# Reshaping a nanobody against an Lrp/AsnC ligand binding domain

An asparagine stands among isoleucine and leucine side chains on a helix of this target, offering hydrogen bonds in an otherwise greasy patch. The target is an Lrp/AsnC ligand binding domain-containing protein from Shimia, possibly just one domain of it, and the binder is a nanobody.

Target sequence: MSTCVFIQIRCRPGTTYRVAEEIALKEIHSELFSTSGEYDLLMKLYIPKDADVGKYINEKLLDIDGIERTLTTLTFKAF

Starting nanobody: QVQLVESGGGLVQAGGSLRLSCAASGRTSSLNFMGWFRQAQGKEREFVATIELSNGDTYYTNSVKGRFTISRDDATNTVYLQMNSLKPEDTAIYYCAATSSADYDLGIFEGDYDYWGQGTQVTVSS

The predicted pose of the binder on its target:
């Protein structure tokens, strides 16, 4: 069983396609969308049940150039 | 309001060591991460290392793993960056930074950080 999280990603100007491409190449996400508003991308991913959520995400995103900031949303139950 | 003061920068030969210090003062009880970024001349500021204050977890950019160690002194609200096996490419202005933000900052991105020090120069000669 795994934990579903959503991550909104704000990219530095001009980097959004590169960031999305790197996320796809690293196969991090289950779904990835471009979005309007304060953030540029919305990523859905599954984290192993016993993993530290923050550590898991940081290790996946550490080497991706172009990310300015993220906002992580945890989920508890799917309906 | 938080103030950050770095110290310990300087000139060192390749292969040498330096220890940077960052003292936090003010409303420090709400800080989540304290860490280090660096900016070489002509380049964007990049993440170096950070420590999550609630649990002591540390994160490093790959180019410094095994050479740099971040640590903290809870009693003095001070974090340290021990830099060993220094290389000329480590030459940069090193900035201490701290997050005051809430539950979901990841601590590895420049935009996560609300408070910044003035920077301290580290120069590694070959």
């Amino acid at each position: 069983m795994s934990t579903c999280v959503f991550i909104q990603i704000r990219c530095r100007p001009g980097t959004t396609y590169r960031v999305a491409e790197e996320i796809a190449l690293k196969e991090i996400h289950s779904e990835l969308f471009s979005t309007s508003g304060e953030y540029d991308l919305l990523m859905k991913l599954y984290i192993p049940k016993d993993a530290d959520v923050g550590k898991y995400i940081n290790e996946k995103l550490l080497d991706i150039d172009g990310i300015e900031r993220t906002l992580t949303t945890l989920t508890f139950k799917a309906f | 309001q938080v103030q950050l003061v770095e110290s310990g920068g300087g000139l060192v030969q390749a292969g040498g060591s330096l220890r940077l210090s960052c003292a936090a003062s003010g409303r420090t009880s709400s800080l989540n991460f304290m860490g280090w970024f660096r900016q070489a001349q002509g380049k964007e500021r990049e993440f170096v290392a950070t420590i999550e204050l609630s649990n002591g977890d540390t994160y490093y950019t790959n180019s410094v793993k095994g050479r740099f160690t971040i640590s903290r002194d809870d009693a003095t609200n001070t974090v340290y960056l021990q830099m060993n096996s220094l290389k000329p490419e480590d030459t940069a202005i090193y900035y201490c930074a701290a997050t005051s933000s809430a539950d979901y900052d990841l601590g590895i991105f420049e935009g996560d950080y609300d408070y910044w020090g003035q920077g301290t120069q580290v120069t590694v000669s070959s």

Residues are numbered sequentially along each chain, not by an antibody scheme. The structures and binding effects described here were all computed, and none was measured.

That asparagine is the target's N58, with I57, L61 and L62 around it and a strand from E68 to T72 alongside. In the starting model, the nanobody's CDR3 spanned helix and strand, while Y59 in CDR2 and F47 in the framework leaned on the helix. Each mutant was built on, and compared with, the best design so far, called the working design.

1. Y104E, F109Y and D112Q, all in CDR3, were together predicted to destabilize the complex. Y104 had rested against the target's T72 and L74, F109 had filled a patch formed by L61, I67, E68 and T70, and D112 had grazed the strand. Making both aromatic positions more polar may have been costly, but the mutant could not be placed reliably and no single swap can be blamed.

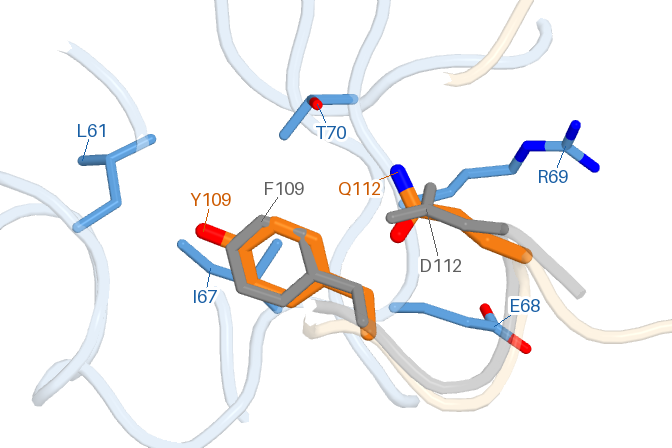
F109Y and D112Q by the target's L61 and I67 to T70, with old side chains in gray, new ones in orange and target residues in blue. Only one of the repeated predictions is pictured each time, with dashes for its possible hydrogen bonds; the text counts only contacts that most of the models share.

2. The CDR3 swaps I108T, E110P and D112E were predicted to be tolerated, with no real gain. T108 gave up the isoleucine's contact with the target's L62 but hydrogen-bonded to N58. E112 reached R69 and hydrogen-bonded to T70, while P110 stayed at the margin. New polar contacts perhaps offset lost hydrophobic contact, and the working design stayed as it was.

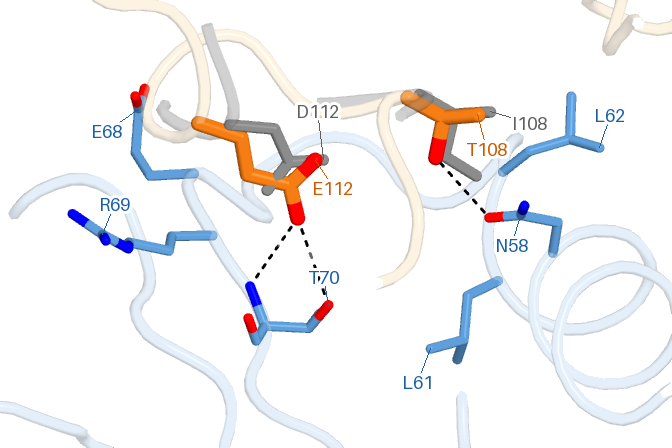
I108T and D112E with the target's N58, L61, L62 and E68 to T70.

3. Combining Y104S, D105A and I108P in CDR3 gave a predicted loss. The swaps removed the ring lying against the target's T72 and L74, the acid paired with R69, and the branched side chain touching N58 and L62. Proline also restricts the backbone. With no dependable model of the complex, these possible costs could not be separated.

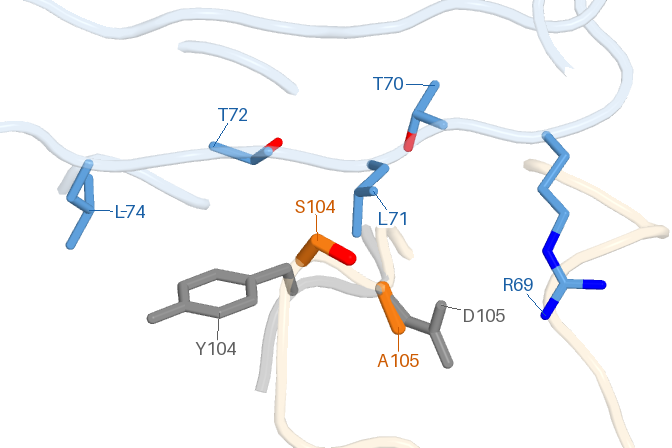
Y104S and D105A beside the target's R69 to T72 and L74.

4. F109H alone left predicted binding essentially unchanged and was not kept. The smaller, more polar ring still met the target's I67 and E68, though it no longer reached L61 or T70. This CDR3 position apparently did not need all of phenylalanine's hydrophobic surface.

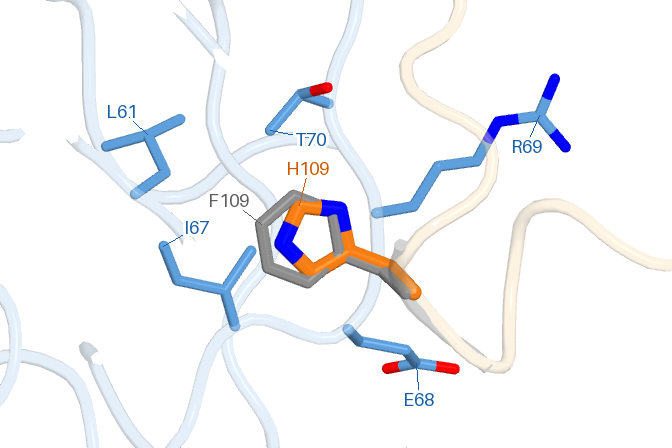
F109H among the target's L61 and I67 to T70.

5. In CDR2, Y59L was predicted to be tolerated, though no improvement. Tyrosine had lain across the target's K55 and N58, and the shorter leucine retained only N58. The reach to K55 therefore seemed to matter little. The working design kept its tyrosine.

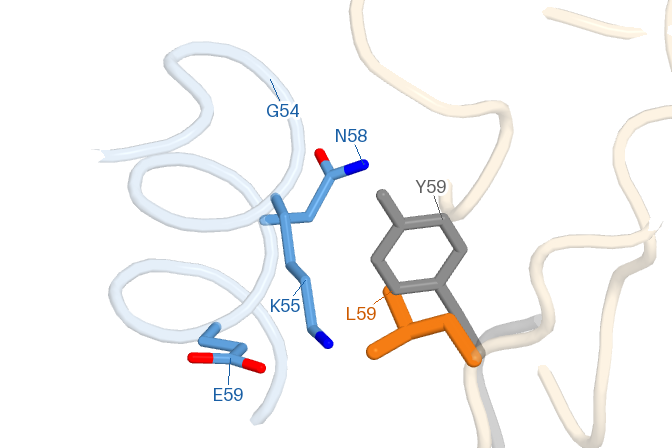
Y59L next to the target's G54, K55, N58 and E59.

6. A mutant with Y59F in CDR2 and L106F and I108E in CDR3 was predicted to bind worse. All the original side chains had touched the target's N58, with L106 also meeting I57 and T70, and I108 meeting L62. A bulky ring could crowd this area, and a charge is a poor match for leucine. Both ideas remain guesses, since the binding geometry was uncertain.

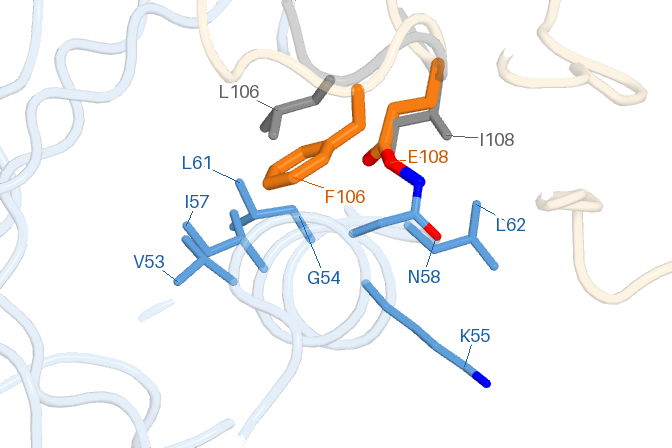
L106F and I108E along the target's helix, including I57, N58, L61 and L62.

7. L106M made no appreciable difference to predicted binding and was set aside. Methionine preserved the backbone hydrogen bond to the target's N58 but lost the leucine's snug contacts with I57, N58 and T70. That this cost so little suggested that the leucine side chain was contributing little from its place in CDR3.

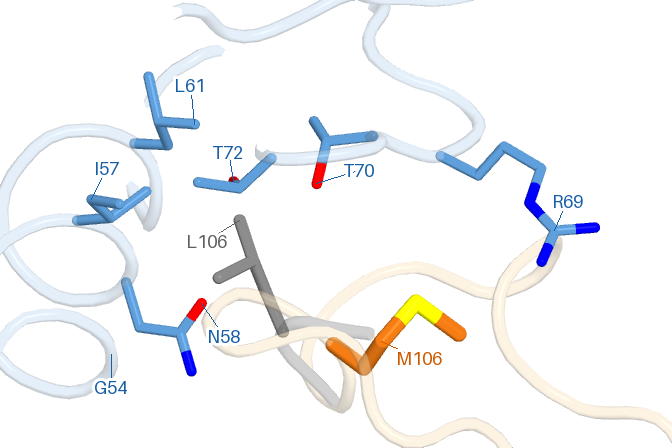
L106M with target residues including I57, N58, L61 and T70.

8. On its own, I108Q was predicted to be damaging. Isoleucine had nestled against the target's N58 and L62, and the glutamine mutant yielded no trustworthy arrangement. Polarity was probably not the whole story, since threonine had been tolerated in mutant 2. A compact, branched shape may suit this spot better than a long, flexible one.

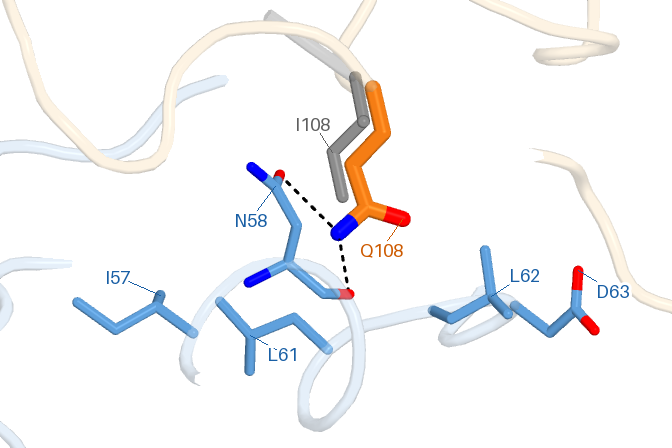
I108Q near the target's I57, N58 and L61 to D63.

9. The prediction for E110H was neutral, so it was not adopted. Glutamate and histidine both merely brushed the target's E68. Removing a negative charge near that acid was seemingly not enough to help when the replacement made no firm contact of its own.

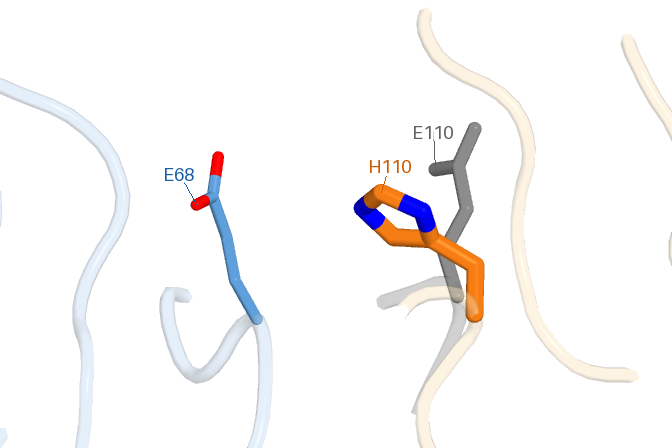
E110H beside the target's E68.

10. F109H, E110R and D112N were together predicted to stabilize the complex, and this mutant became the working design. R110 formed a salt bridge with the target's E68, despite also approaching the positive R12. N112 lay against R69 and hydrogen-bonded to the backbone of T70, and H109 touched L61 and I67. Elsewhere in CDR3, I108 gained contact with L61 and D105 lost its salt bridge to R69. F109H had been neutral alone, so the new polar contacts are a plausible explanation, though no swap can claim the gain by itself.

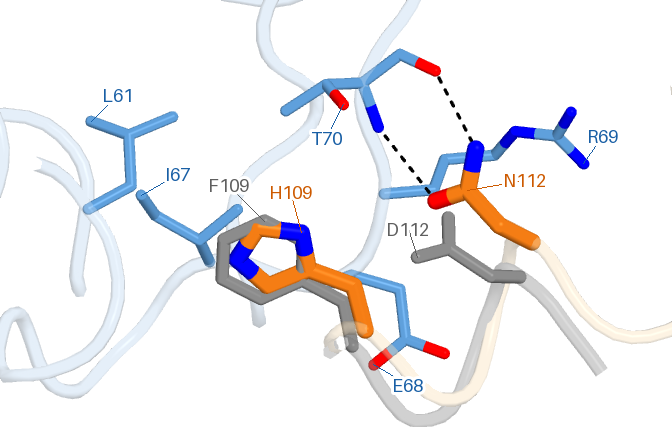
F109H and D112N with the target's L61 and I67 to T70.

11. G111M brought a large predicted loss. The glycine had held CDR3 against the target's strand, bonding backbone to backbone with E68 and also hydrogen-bonding to R69. No convincing complex emerged with methionine. Glycine allows a close approach and unusual backbone angles, and a long side chain probably interfered with one or both.

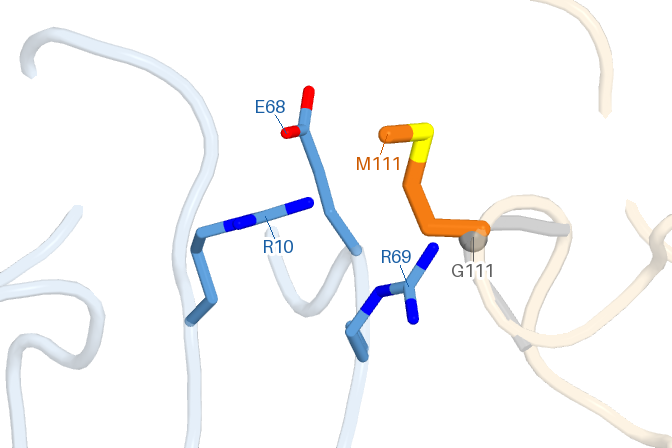
G111M near the target's R10, E68 and R69.

12. With I108F, the nanobody was predicted to bind worse. Isoleucine in the working design fitted against the target's N58, L61 and L62, whereas the phenylalanine mutant could not be positioned with any certainty. Taken with the glutamine result, this suggested that shape mattered here and that being hydrophobic was not sufficient.

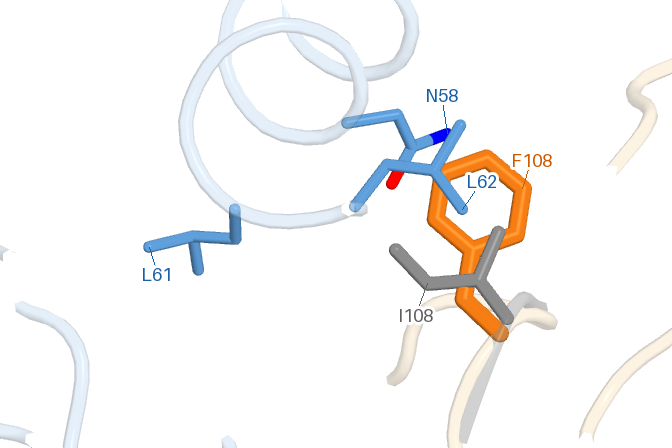
I108F facing the target's N58, L61 and L62.

13. N112Y was predicted to destabilize the complex. Asparagine had touched the target's R69 and hydrogen-bonded to the backbone of T70, while tyrosine only skimmed E68 and R69. The binder's L106 also lost I57, and new framework hydrogen bonds to the target's D63 did not compensate. The strand edge appeared to prefer a slimmer polar partner.

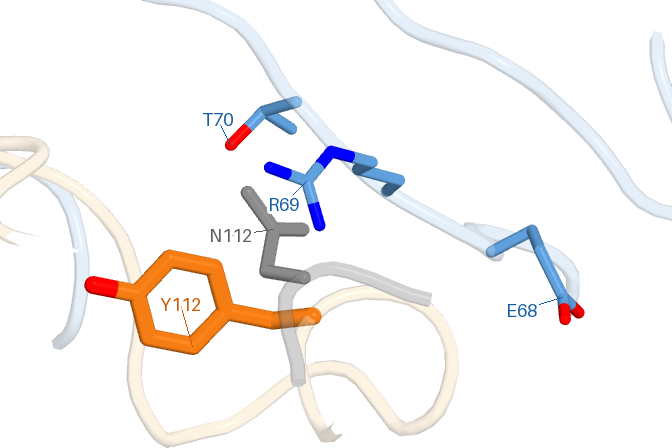
N112Y alongside the target's E68, R69 and T70.

14. L106S was predicted to be advantageous and joined the working design. Leucine had pressed against the target's I57 and T70, but serine made only glancing contact with N58 and T70. Meanwhile, the binder's Y104 picked up V53. Serine's own contacts do not explain the gain. Less bulk may have let CDR3 settle differently, which would fit the lack of benefit from the similarly large methionine.

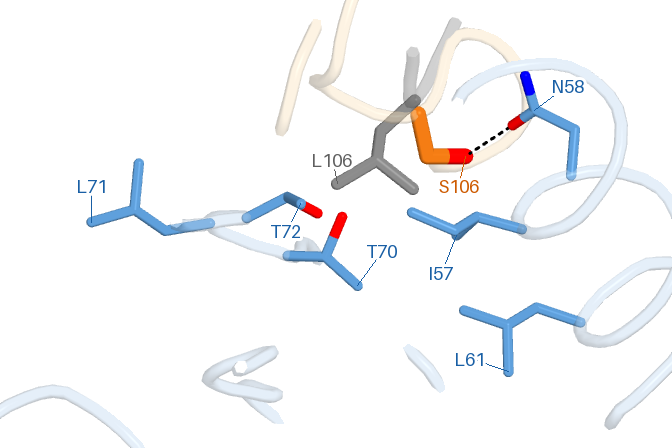
L106S with the target's I57, N58, L61 and T70 to T72.

15. Y104R produced a large predicted gain and was carried forward. Tyrosine had contacted the target's V53, T72 and L74, with a backbone hydrogen bond to T72. Arginine instead formed a salt bridge with D52, and its backbone hydrogen-bonded to N58, while the neighboring D105 of the binder came to rest against T72. A long, positive side chain suits the acidic D52, and this pairing, along with the shifted loop contacts, probably accounted for the improvement.

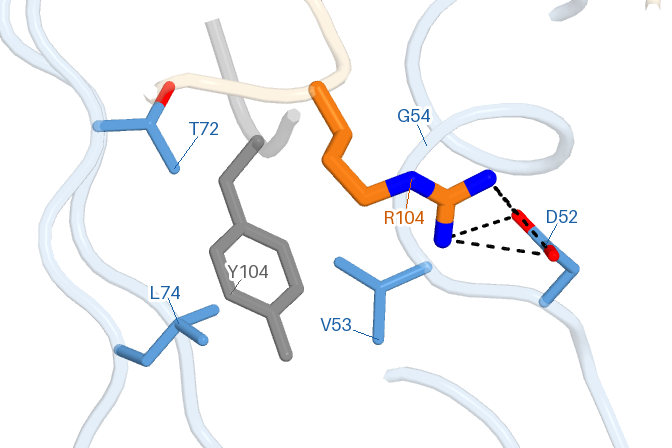
Y104R with the target's D52, V53, G54, T72 and L74.

16. In CDR1, F33Y was predicted to be damaging. Phenylalanine had made no lasting contact with the target, and the added hydroxyl hydrogen-bonded to N58. However, the binder's R104 lost its salt bridge to D52, and D103 lost its hold on T72. The new bond seems to have come at the expense of a more valuable CDR3 arrangement.

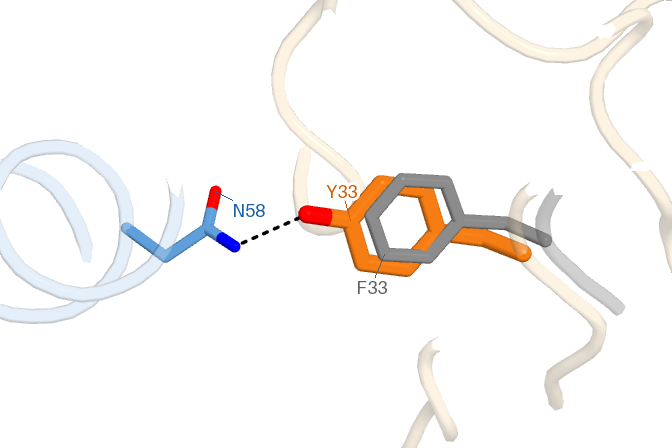
F33Y next to the target's N58.

17. D103P was predicted to bind far worse. This CDR3 aspartate had lain against the target's T72 and hydrogen-bonded to its backbone, whereas proline made only faint contact with G54. The salt bridge from the binder's R104 to D52 disappeared too. Proline cannot replace the acid's hydrogen bond, and its rigid ring may have turned the adjacent arginine away.

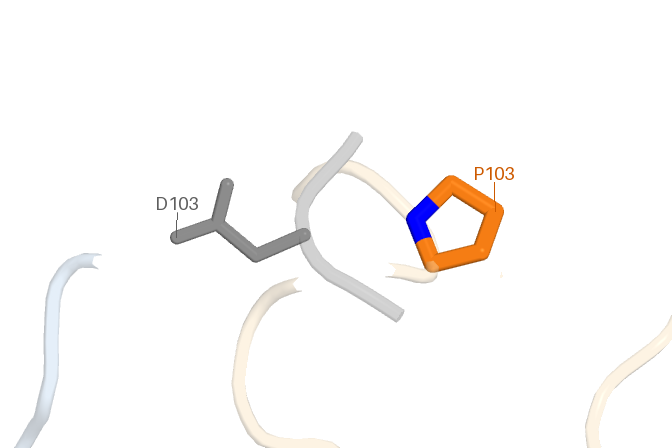
D103P, with the old binder laid onto the new pose and no target residue close enough to be drawn.

18. T28I in CDR1, E52D in CDR2 and D103P in CDR3 added up to a large predicted loss. Binder positions 28 and 52 had no stable target contact before or after. P103 again gave up T72, and R104 lost its bonds to the target's D52 and N58. New hydrogen bonds from the binder's D105 and G107 did not make up the difference. Given mutant 17, the proline was probably the main cause.

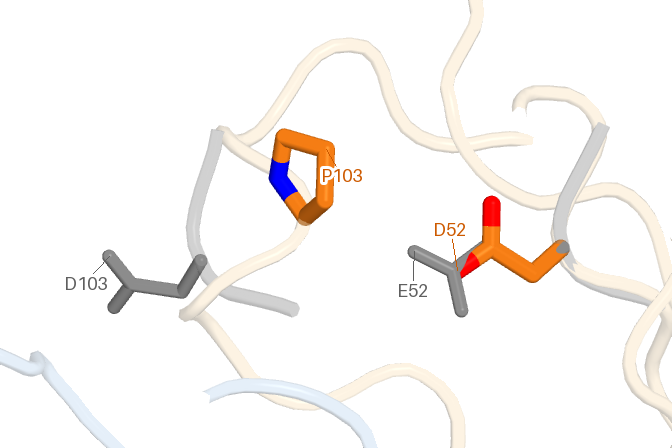
D103P and E52D, with the old binder laid onto the new pose and no target residue near enough to show.

The best design overall was mutant 15, carrying Y104R, L106S, F109H, E110R and D112N, all in CDR3. It was predicted to bind far better than the starting nanobody, and its interface was modelled with confidence.

Final nanobody: QVQLVESGGGLVQAGGSLRLSCAASGRTSSLNFMGWFRQAQGKEREFVATIELSNGDTYYTNSVKGRFTISRDDATNTVYLQMNSLKPEDTAIYYCAATSSADRDSGIHRGNYDYWGQGTQVTVSS

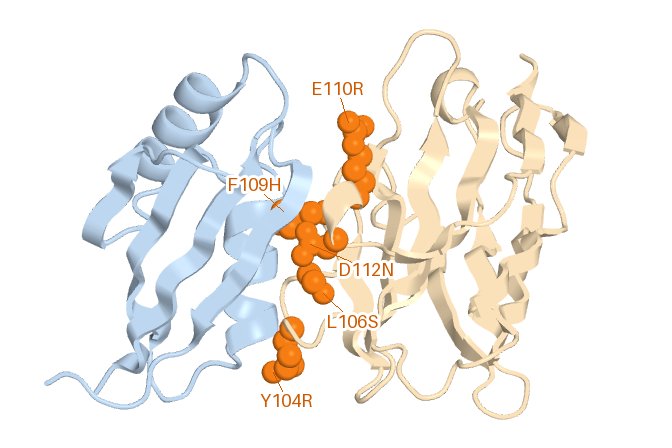
The whole final complex, with the target in pale blue, the binder in pale orange and side chains that differ from the start as orange spheres.

For this target, the predictions favor a CDR3 that pairs with an acid at each end of the site. Arginine at binder position 104, facing the target's D52, has the strongest support. Arginine at 110, facing E68, helped only as part of a combined change, as far as these mutants show. Along the strand, the models favor glycine at 111 for backbone bonding to E68, aspartate at 103 for T72, and a slim polar residue such as asparagine at 112 for T70.

Against the target's N58, L61 and L62, the predictions favor a compact, branched side chain at binder position 108, with a small residue nearby at 106. Position 109 accepted phenylalanine or histidine, and position 59 tyrosine or leucine. The swaps to avoid, by these predictions, are proline at 103, a bulky side chain at 111, glutamine or phenylalanine at 108, and tyrosine at 112 or 33. An extra hydrogen bond was not worth having when the salt bridge to the target's D52 was lost along the way.